Q: What chemical problem does this site on the DUF6957 domain-containing protein from Gammaproteobacteria pose?

A: A binder must cover greasy helical surfaces, satisfy the backbone of an exposed strand and accommodate nearby charges, all with one fold. The structures and binding effects described here are computed, not measured in a laboratory.

Q: These are the starting sequences.

Target: MNIEEFLDQTDRVFNDEGIPCDFGCSQHSIPTMIEYVKNNLSPYPYTVVSGWKWIDIDVSKEIKEDLKKYGFKPCALFARKVIDAERMRRFNSVRTTLLQGFHNNCIFLTQNTAYILCGPGKRVSINSRVFSSLMG

Starting minibinder: MDRVFPKATEEELDEYYRRLLEQAYREYKKEGDLEGYRRFARKARRQKRRIKEKKIDFSALLHALPLQ

Folding the sequences together gives this model.
């Protein structure tokens, strides 16, 4: 992986730029979205986040179809701030695993958690090698 | 598994970029491309400045870098 490519693409994830994205809900709507998660997406815990970045992961068509067979899309979320979390409240940021489902224009469901996207966010694309280096 | 990050310090940010610039210098010097290194360094310093000025939480970045 080229070091300049690494610098450029990690910058995409961590700056406040990107394609404006109309996903997300107002802070006023958060209680309603929490109820939605509890009633429709049990047993997933909810986590409310802000300053979020939707990450499209550039993968081959073959990999995209393989992920789809297992119920995943090549998308992940980076969020700069956790506002509220069902299990813990002492975090600054989160990086998710792959998207399984997206509900109500604001609920990003991963294998572990239903993320409620509060407020505006941005959307970016990075290659799979850079994404792999960002995985914990 | 999803990963949650504690807040990183400015000292950690400075150390991350110091190591990144050292690695870039070695790679660009190996290619004989000092102008490429200068361009990289400008980008890296601008990125670091933005993170500091906008108080961006960069903790995930510290864990992302497997430098060679």
């Amino acid at each position: 992986m080229n070091i300049e490519e690494f610098l450029d693409q990690t910058d995409r994830v961590f700056n406040d730029e990107g394609i404006p994205c109309d996903f997300g809900c107002s802070q006023h709507s958060i209680p309603t979205m929490i109820e939605y998660v509890k009633n429709n997406l049990s047993p997933y815990p909810y986590t409310v986040v802000s300053g979020w970045k939707w990450i499209d992961i550039d993968v081959s068509k073959e990999i995209k179809e393989d992920l789809k067979k297992y119920g995943f899309k090549p998308c992940a979320l980076f969020a700069r701030k956790v506002i509220d979390a069902e299990r813990m409240r002492r975090f600054n940021s989160v990086r998710t695993t792959l998207l399984q489902g997206f509900h109500n224009n604001c609920i990003f469901l991963t294998q572990n958690t239903a993320y409620i996207l509060c407020g505006p966010g941005k959307r970016v694309s990075i290659n799979s090698r850079v994404f792999s280096s960002l995985m914990g | 598994m999803d990963r949650v990050f504690p807040k990183a310090t400015e000292e950690e940010l400075d150390e991350y970029y110091r190591r990144l610039l050292e690695q870039a210098y070695r790679e660009y010097k190996k290619e004989g491309d000092l102008e490429g290194y200068r361009r990289f360094a400008r980008k890296a310093r601008r990125q670091k400045r933005r993170i500091k000025e906008k108080k961006i939480d960069f903790s995930a970045l510290l864990h992302a870098l497997p430098l060679q």

How do they meet?

A: The binder's N-terminal strand pairs with target Ser93 and Arg95, while its helices cover target Ile3, Leu7 and Phe14. Each trial mutates the working design, the best so far, and is compared with it.

Q: What does F5H/E27F/D57V/H63Y do?

A: It is expected to hurt badly. In the binder's strand, Phe5 pairs with target Ser93 and rests on Arg95, whereas His5 holds no steady contact. The binder shifts, with its residue 27 moving from target Ile3 to Phe14 and Arg80. Binder Val57 and Tyr63 find no lasting partner.

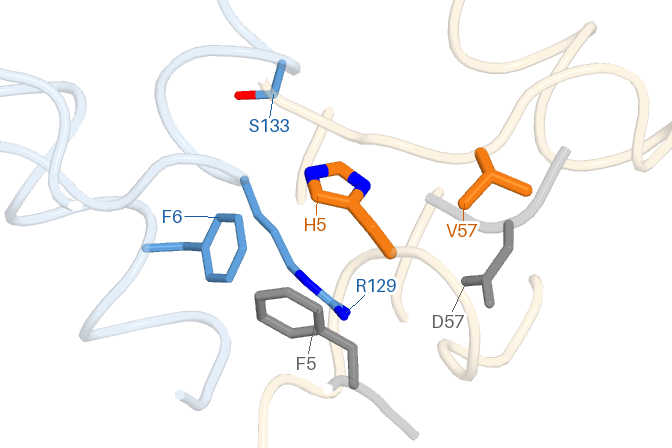
F5H and D57V with target Phe6, Arg129 and Ser133, the old binder laid onto the new pose; old side chains are gray, new ones orange and target residues blue. The close-ups each come from a single predicted structure, whose polar contacts are dashed; some don't hold up in repeat predictions, and the text doesn't count them.

Q: And R3K/V4I/D57R/L61Y?

A: This is expected to hurt. The pose moves, and binder Lys3 lacks the backbone pairing that Arg3 has with target Arg95. Binder residue 4 leaves target Val94 for Met88 and Asn92, and residue 61 leaves Thr10 and Phe14 for Gly136. Disrupted strand pairing may contribute.

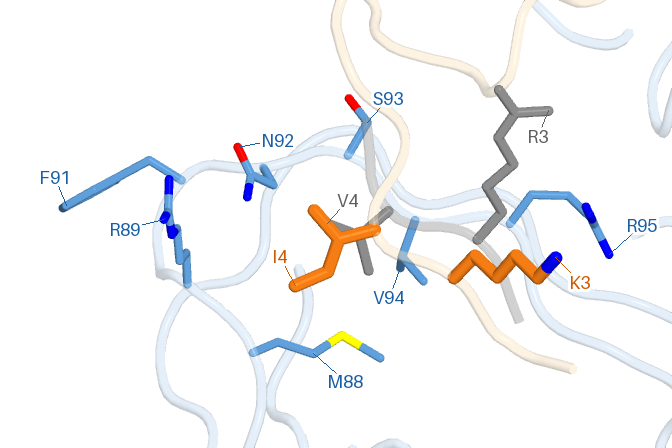
V4I and R3K beside target Met88, Asn92, Val94 and Arg95.

Q: What about R3Q/I56L?

A: Little change is expected. Binder Gln3 keeps the backbone pairing with target Arg95 and adds a hydrogen bond to it, so the pairing does not require arginine. In a binder loop, Leu56 only grazes target Phe14, which Ile56 packs against. The starting design stays.

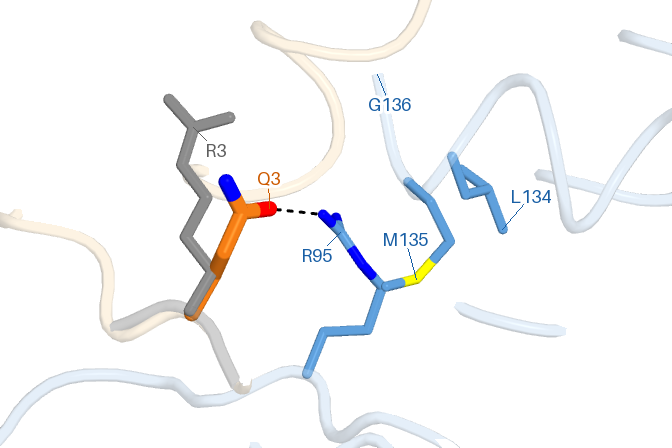
R3Q near target Arg95, Leu134 and Met135.

Q: How does K7R/R39A fare?

A: It is expected to make no real difference, and is not kept. Binder loop residue 7 only brushes target Asn92 either way. Ala39 gives up the binder helix's Arg39 salt bridge to target Glu4, suggesting that this bridge is dispensable here.

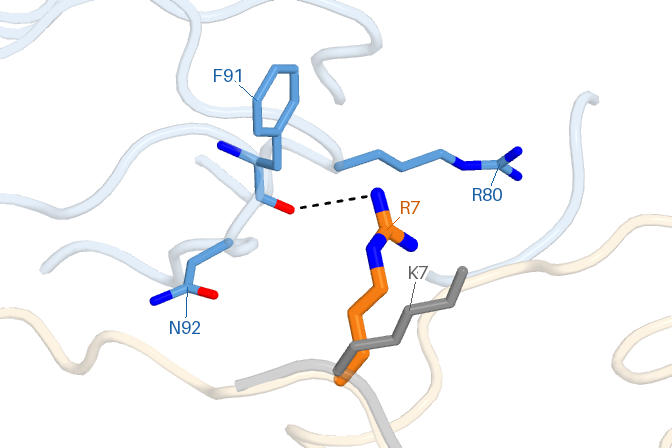
K7R near target Arg80, Phe91 and Asn92.

Q: What comes of R3Y/L61Y?

A: The pair is expected to hurt. Binder Tyr3 preserves the pairing with target Arg95. In the binder's third helix, Tyr61 reaches target Val13, Phe78 and Leu134, keeping Phe14 but leaving Thr10. Binder Phe5 loses its backbone bond to target Ser93, so the larger rings may unsettle the strand.

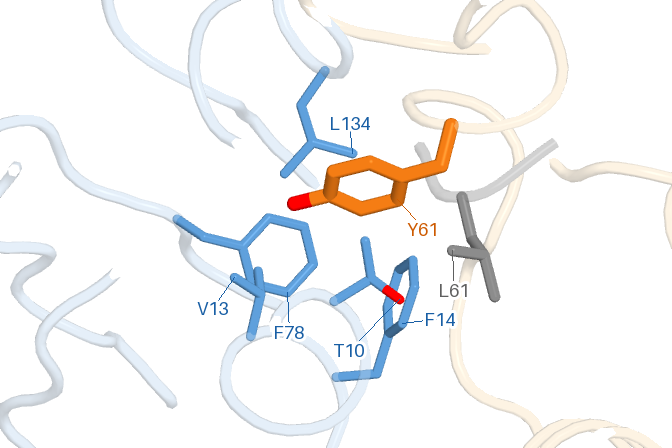
L61Y among target Thr10, Val13, Phe14, Phe78 and Leu134.

Q: And P6Q/L20A/E27K/A64Q?

A: It is expected to hurt severely, and no reliable binding arrangement emerges. In the working design, Leu20 and Glu27 lie against target Ile3, and Ala64 against Leu134. Shrinking or polarizing side chains at greasy contacts could be costly, but the cause remains unresolved.

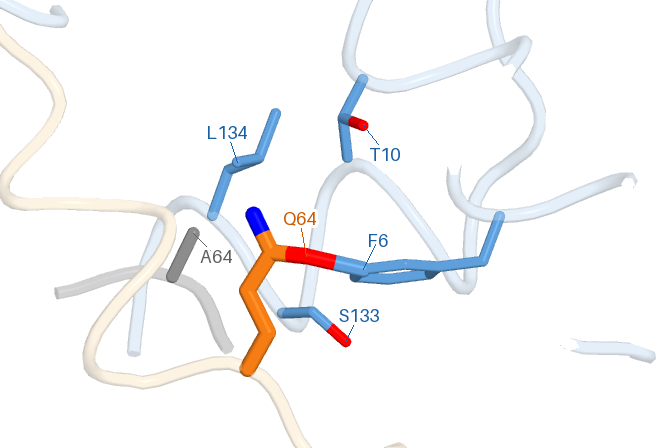
A64Q with target Phe6, Thr10, Ser133 and Leu134.

Q: What happens with E12D/A60I/H63Y/A64L?

A: These are expected to hurt greatly. Binder Ile60 adds target Phe78 to its Phe14 contact, and Leu64 adds Phe6 to Leu134; binder Asp12 and Tyr63 engage nothing steadily. However, binder Phe5 unpairs from target Ser93, and binder Leu61 leaves Thr10. Bulk replacing the alanines may prop the surfaces apart.

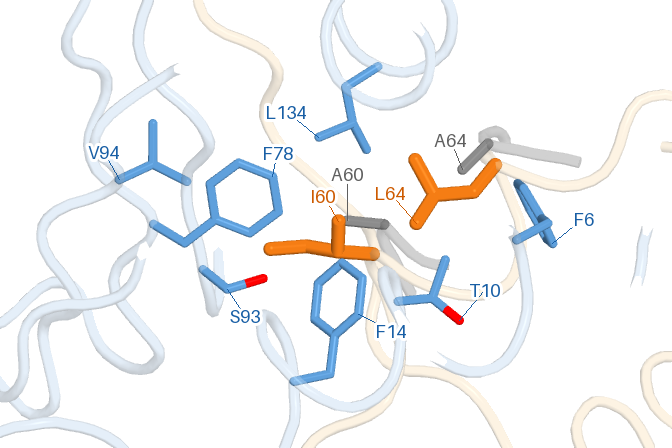
A64L and A60I facing target Phe6, Phe14, Phe78 and Leu134.

Q: How about V4Y/Y17F?

A: This is expected to help. On the binder's strand, Val4 packs only against target Val94. Tyr4 also reaches Val82, Met88 and Phe91, and hydrogen-bonds to Thr47 and Tyr115. A ring tipped with a hydroxyl seems well matched to this greasy pocket with polar partners. Binder residue 17 has no steady contact either way, so Tyr4 is the likelier cause. Both mutations enter the working design.

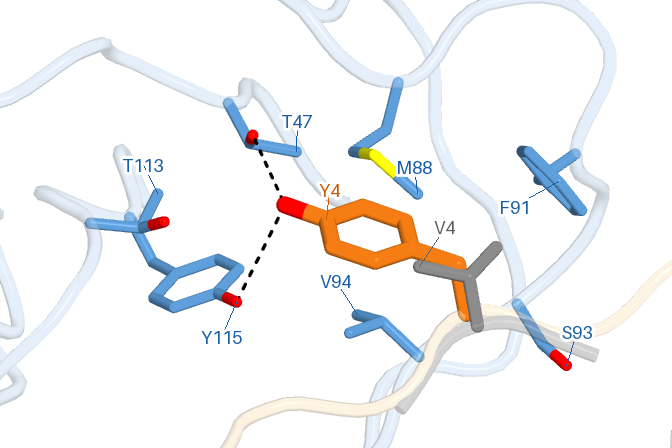
V4Y among target Thr47, Met88, Phe91, Val94 and Tyr115.

Q: What does F5Y/P6L/E31R/R46E do?

A: It is expected to help, and all are carried forward. Binder Tyr5 retains the pairing with target Asn92 and Ser93 and adds a hydrogen bond to Arg95. Binder Leu6 rests on target Phe91, as proline does. In the binder's first helix, Arg31 forms a salt bridge to target Glu4, which glutamate cannot, although binder Lys43 loses its own. Binder Glu46 has no steady partner. The new polar contacts may share the credit.

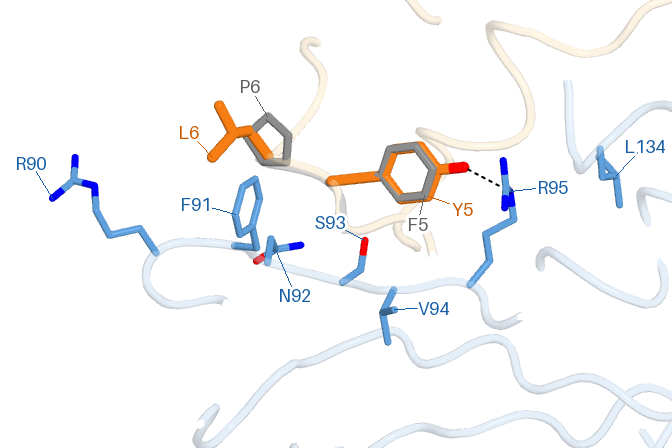
F5Y and P6L beside target Phe91, Asn92, Ser93 and Arg95.

Q: And Y28F/L67Y?

A: These are expected to help, and both join the working design. Binder Phe28 gives up tyrosine's hydrogen bond to target Glu4 but packs against Ile3 as well as Glu4. In the binder's tail, Leu67 has no steady contact, while Tyr67 covers target Ile3 and hydrogen-bonds to the target's Met1 backbone. Binder Pro66 also settles against Ile3. Enclosing that greasy side chain plausibly explains the gain.

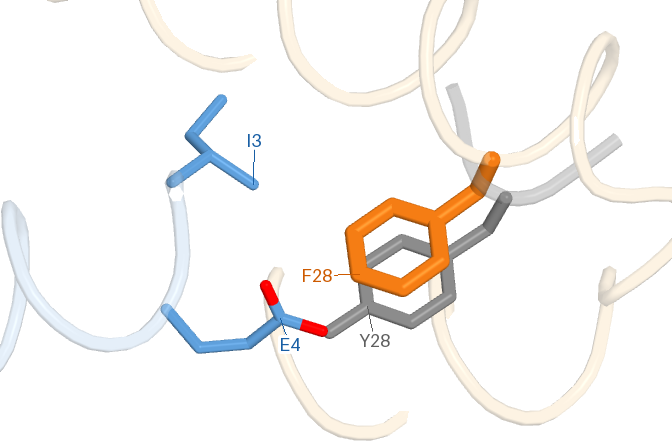
Y28F next to target Ile3 and Glu4.

Q: What about I51Y/A64I?

A: The prediction is that it hurts. Binder Ile51 only skims target Phe14, while Tyr51 packs there and hydrogen-bonds to Asp11. Binder Ile64 adds target Phe6. Yet binder Asp2, Arg3 and Tyr4 each lose some packing, so local gains may come at the strand's expense.

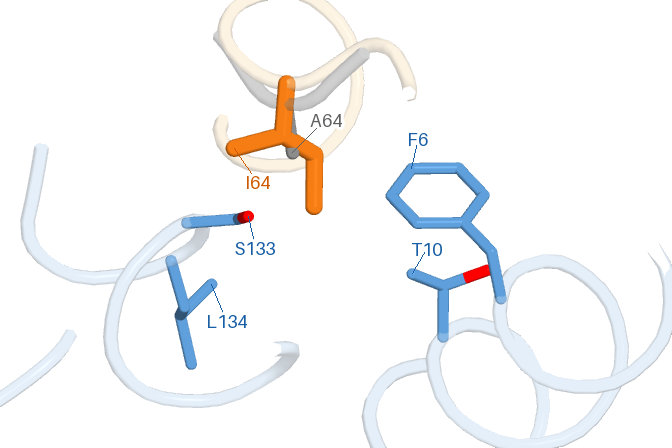
A64I near target Phe6, Thr10, Ser133 and Leu134.

Q: How does K29R/K55G turn out?

A: It is expected to hurt, though the direct contacts hardly explain why. Binder residue 29 has no steady partner, and Lys55 merely grazes target Arg80. Gly55 might loosen its loop, since nearby binder Asp57 stops packing against Arg80.

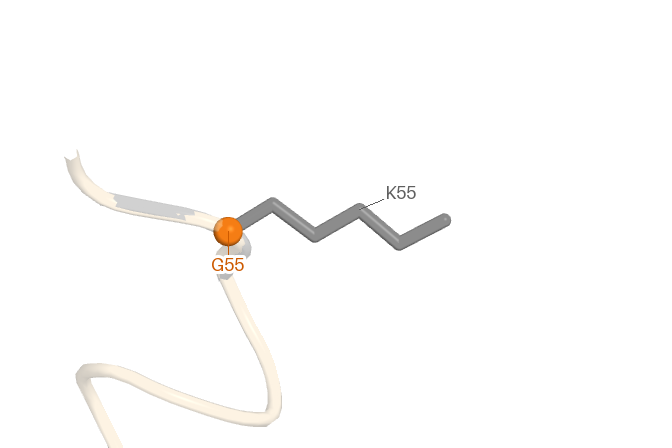
K55G, with no target residue close enough to be drawn.

Q: And L6F/L61Y/A64F/Y67L?

A: This combination is expected to hurt a great deal. Binder Phe6 stays on target Phe91, Tyr61 trades Thr10 for a hydrogen bond to Asp11, and Phe64 spreads across the target's helices. Binder Leu67 forfeits tyrosine's hold on target Met1 and Ile3, and the binder's strand loses packing. Crowding and a released tail could both contribute.

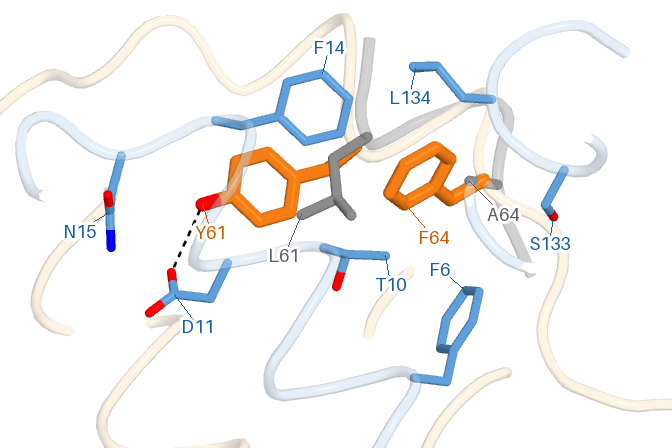
A64F and L61Y against target Phe6, Thr10, Asp11, Phe14 and Leu134.

Q: What follows from Y4V/E27K/I51N/Y67F?

A: It is expected to hurt heavily, with no dependable placement of the binder. The mutations remove the pocket-filling ring of binder Tyr4 and the hydroxyl of Tyr67. Binder Glu27 and Ile51 only brush the target beforehand. The starting design docks without either tyrosine, so their loss may not be the whole story; E27K also occurs in the earlier trial that fails to dock convincingly.

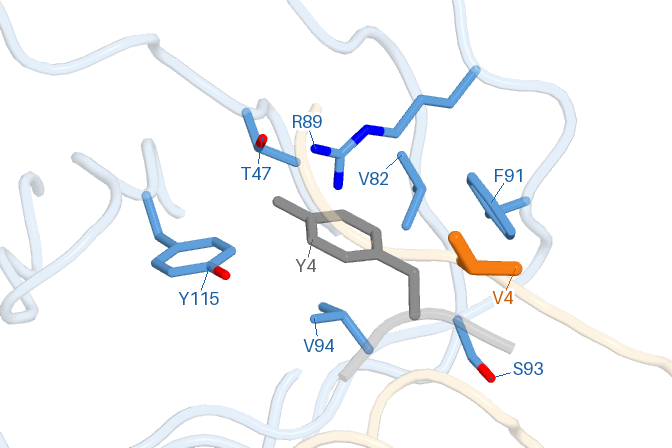
Y4V, laid onto the earlier design's pose, with target Thr47, Val82, Phe91, Val94 and Tyr115.

Q: What does Q23L/Q47R do?

A: It is expected to hurt. Binder residue 23 barely reaches target Ile3 in either form. In the binder's second helix, Gln47 rests on target Asp11, while Arg47 forms a salt bridge there and hydrogen-bonds to Leu7 and Thr10. Binder Asp57 loses packing against target Arg80, but the contacts do not readily explain the decline.

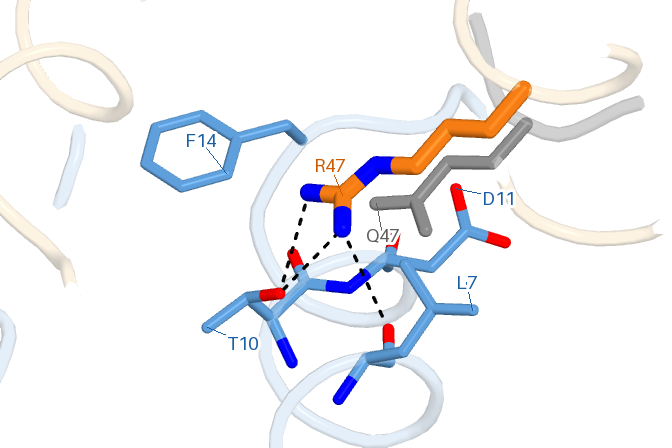
Q47R beside target Leu7, Thr10, Asp11 and Phe14.

Q: And R3Y/Y5F/S59R/P66D?

A: This too is expected to hurt. Binder Tyr3 removes a positive charge beside target Arg95, but Phe5 drops the hydrogen bond to that residue. Binder Asp66 abandons proline's packing on target Ile3 and Phe6, a patch poorly suited to a carboxylate, and Arg59 finds no partner. Those losses may outweigh any relief of repulsion.

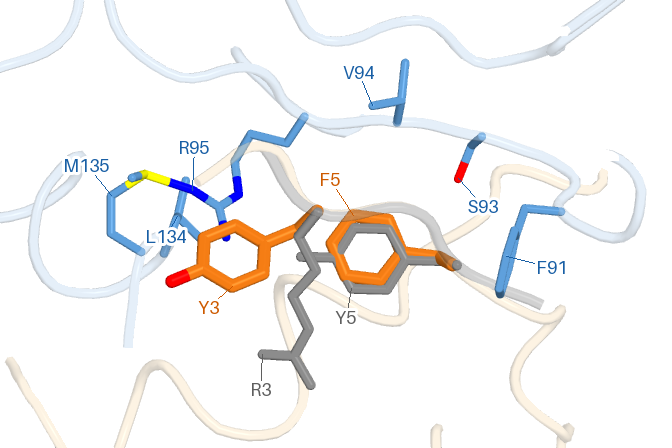
Y5F and R3Y near target Val94, Arg95 and Met135.

Q: How does D2M/K54L fare?

A: It is expected to hurt sharply. Just ahead of the binder's strand, Asp2 hydrogen-bonds to target Thr97, Thr110 and Tyr115. Met2 cannot reproduce this network and holds no steady contact. The pose shifts, and binder Arg3 unpairs from target Arg95. Binder Leu54 reaches target Phe78, whereas Lys54 only skirts Asp16 and Arg80. Losing the aspartate is the likelier cause.

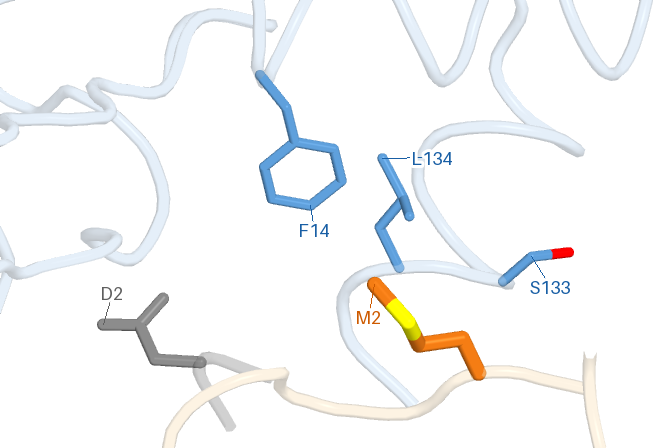
D2M with target Phe14, Ser133 and Leu134, the old binder laid onto the new pose.

Q: What about M1H/D2Q?

A: These are expected to hurt badly. Binder His1 loses methionine's packing on target Asn112 and its backbone bond to Arg95. Binder Gln2 hydrogen-bonds to target Thr113 in place of the aspartate's network, and Tyr4 loses some pocket packing. Polarity alone seems insufficient: a short carboxylate probably fits the target's hydroxyls better.

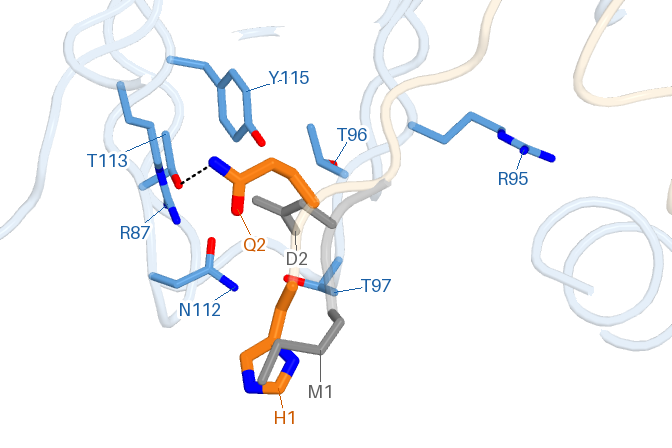
D2Q and M1H near target Thr97, Asn112, Thr113 and Tyr115.

Q: And R50S/P66W?

A: The pair is expected to hurt greatly. Binder Ser50 loses arginine's salt bridge to target Asp11. Binder Trp66 extends proline's contact with target Ile3 and Phe6 to Met1 and Asn2, but binder Phe28 comes off Ile3. The missing charge, the added bulk or both could be responsible.

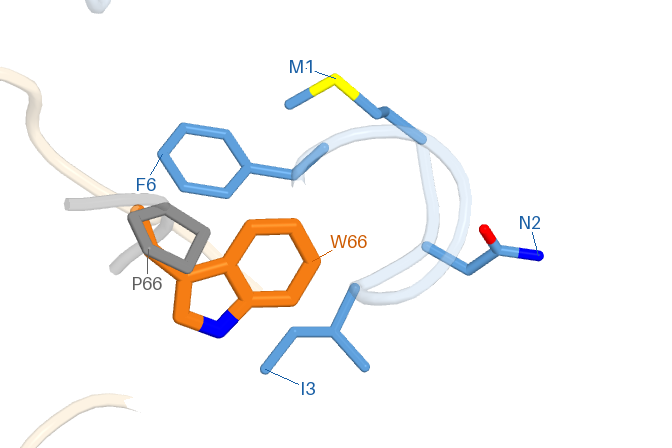
P66W beside target Met1, Asn2, Ile3 and Phe6.

Q: Which design comes out best overall?

A: The one carrying V4Y/F5Y/P6L/Y17F/Y28F/E31R/R46E/L67Y. It is predicted to bind far better than the start, with a confidently modelled interface.

Final sequence: MDRYYLKATEEELDEYFRRLLEQAYREFKKRGDLEGYRRFARKAREQKRRIKEKKIDFSALLHALPYQ

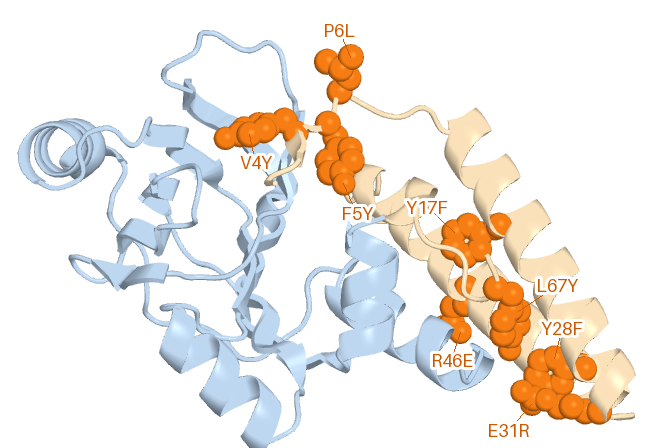
The final complex, with the target pale blue, the binder pale orange and side chains that differ from the start as orange spheres.

Q: What does this target want from a binder?

A: The predictions favor a strand paired with target Asn92, Ser93 and Arg95. Binder Asp2 supplies a short carboxylate for target Thr97, Thr110 and Tyr115. Binder Tyr4 fills the pocket by target Phe91 and Val94 while hydrogen-bonding to Thr47 and Tyr115, and binder Tyr5 engages target Arg95.

Around target Ile3, they favor nonpolar cover from binder Phe28, Pro66 and Tyr67. Binder Arg31 and Arg50 provide positive partners for target Glu4 and Asp11. Facing target Phe14 and Leu134, binder Ala60, Leu61 and Ala64 appear large enough already.

They disfavor replacing binder Asp2 or Pro66, enlarging positions 60, 61 and 64, and gaining contacts at the cost of the strand's fit. Because every trial combines mutations, these preferences for individual positions remain inferences.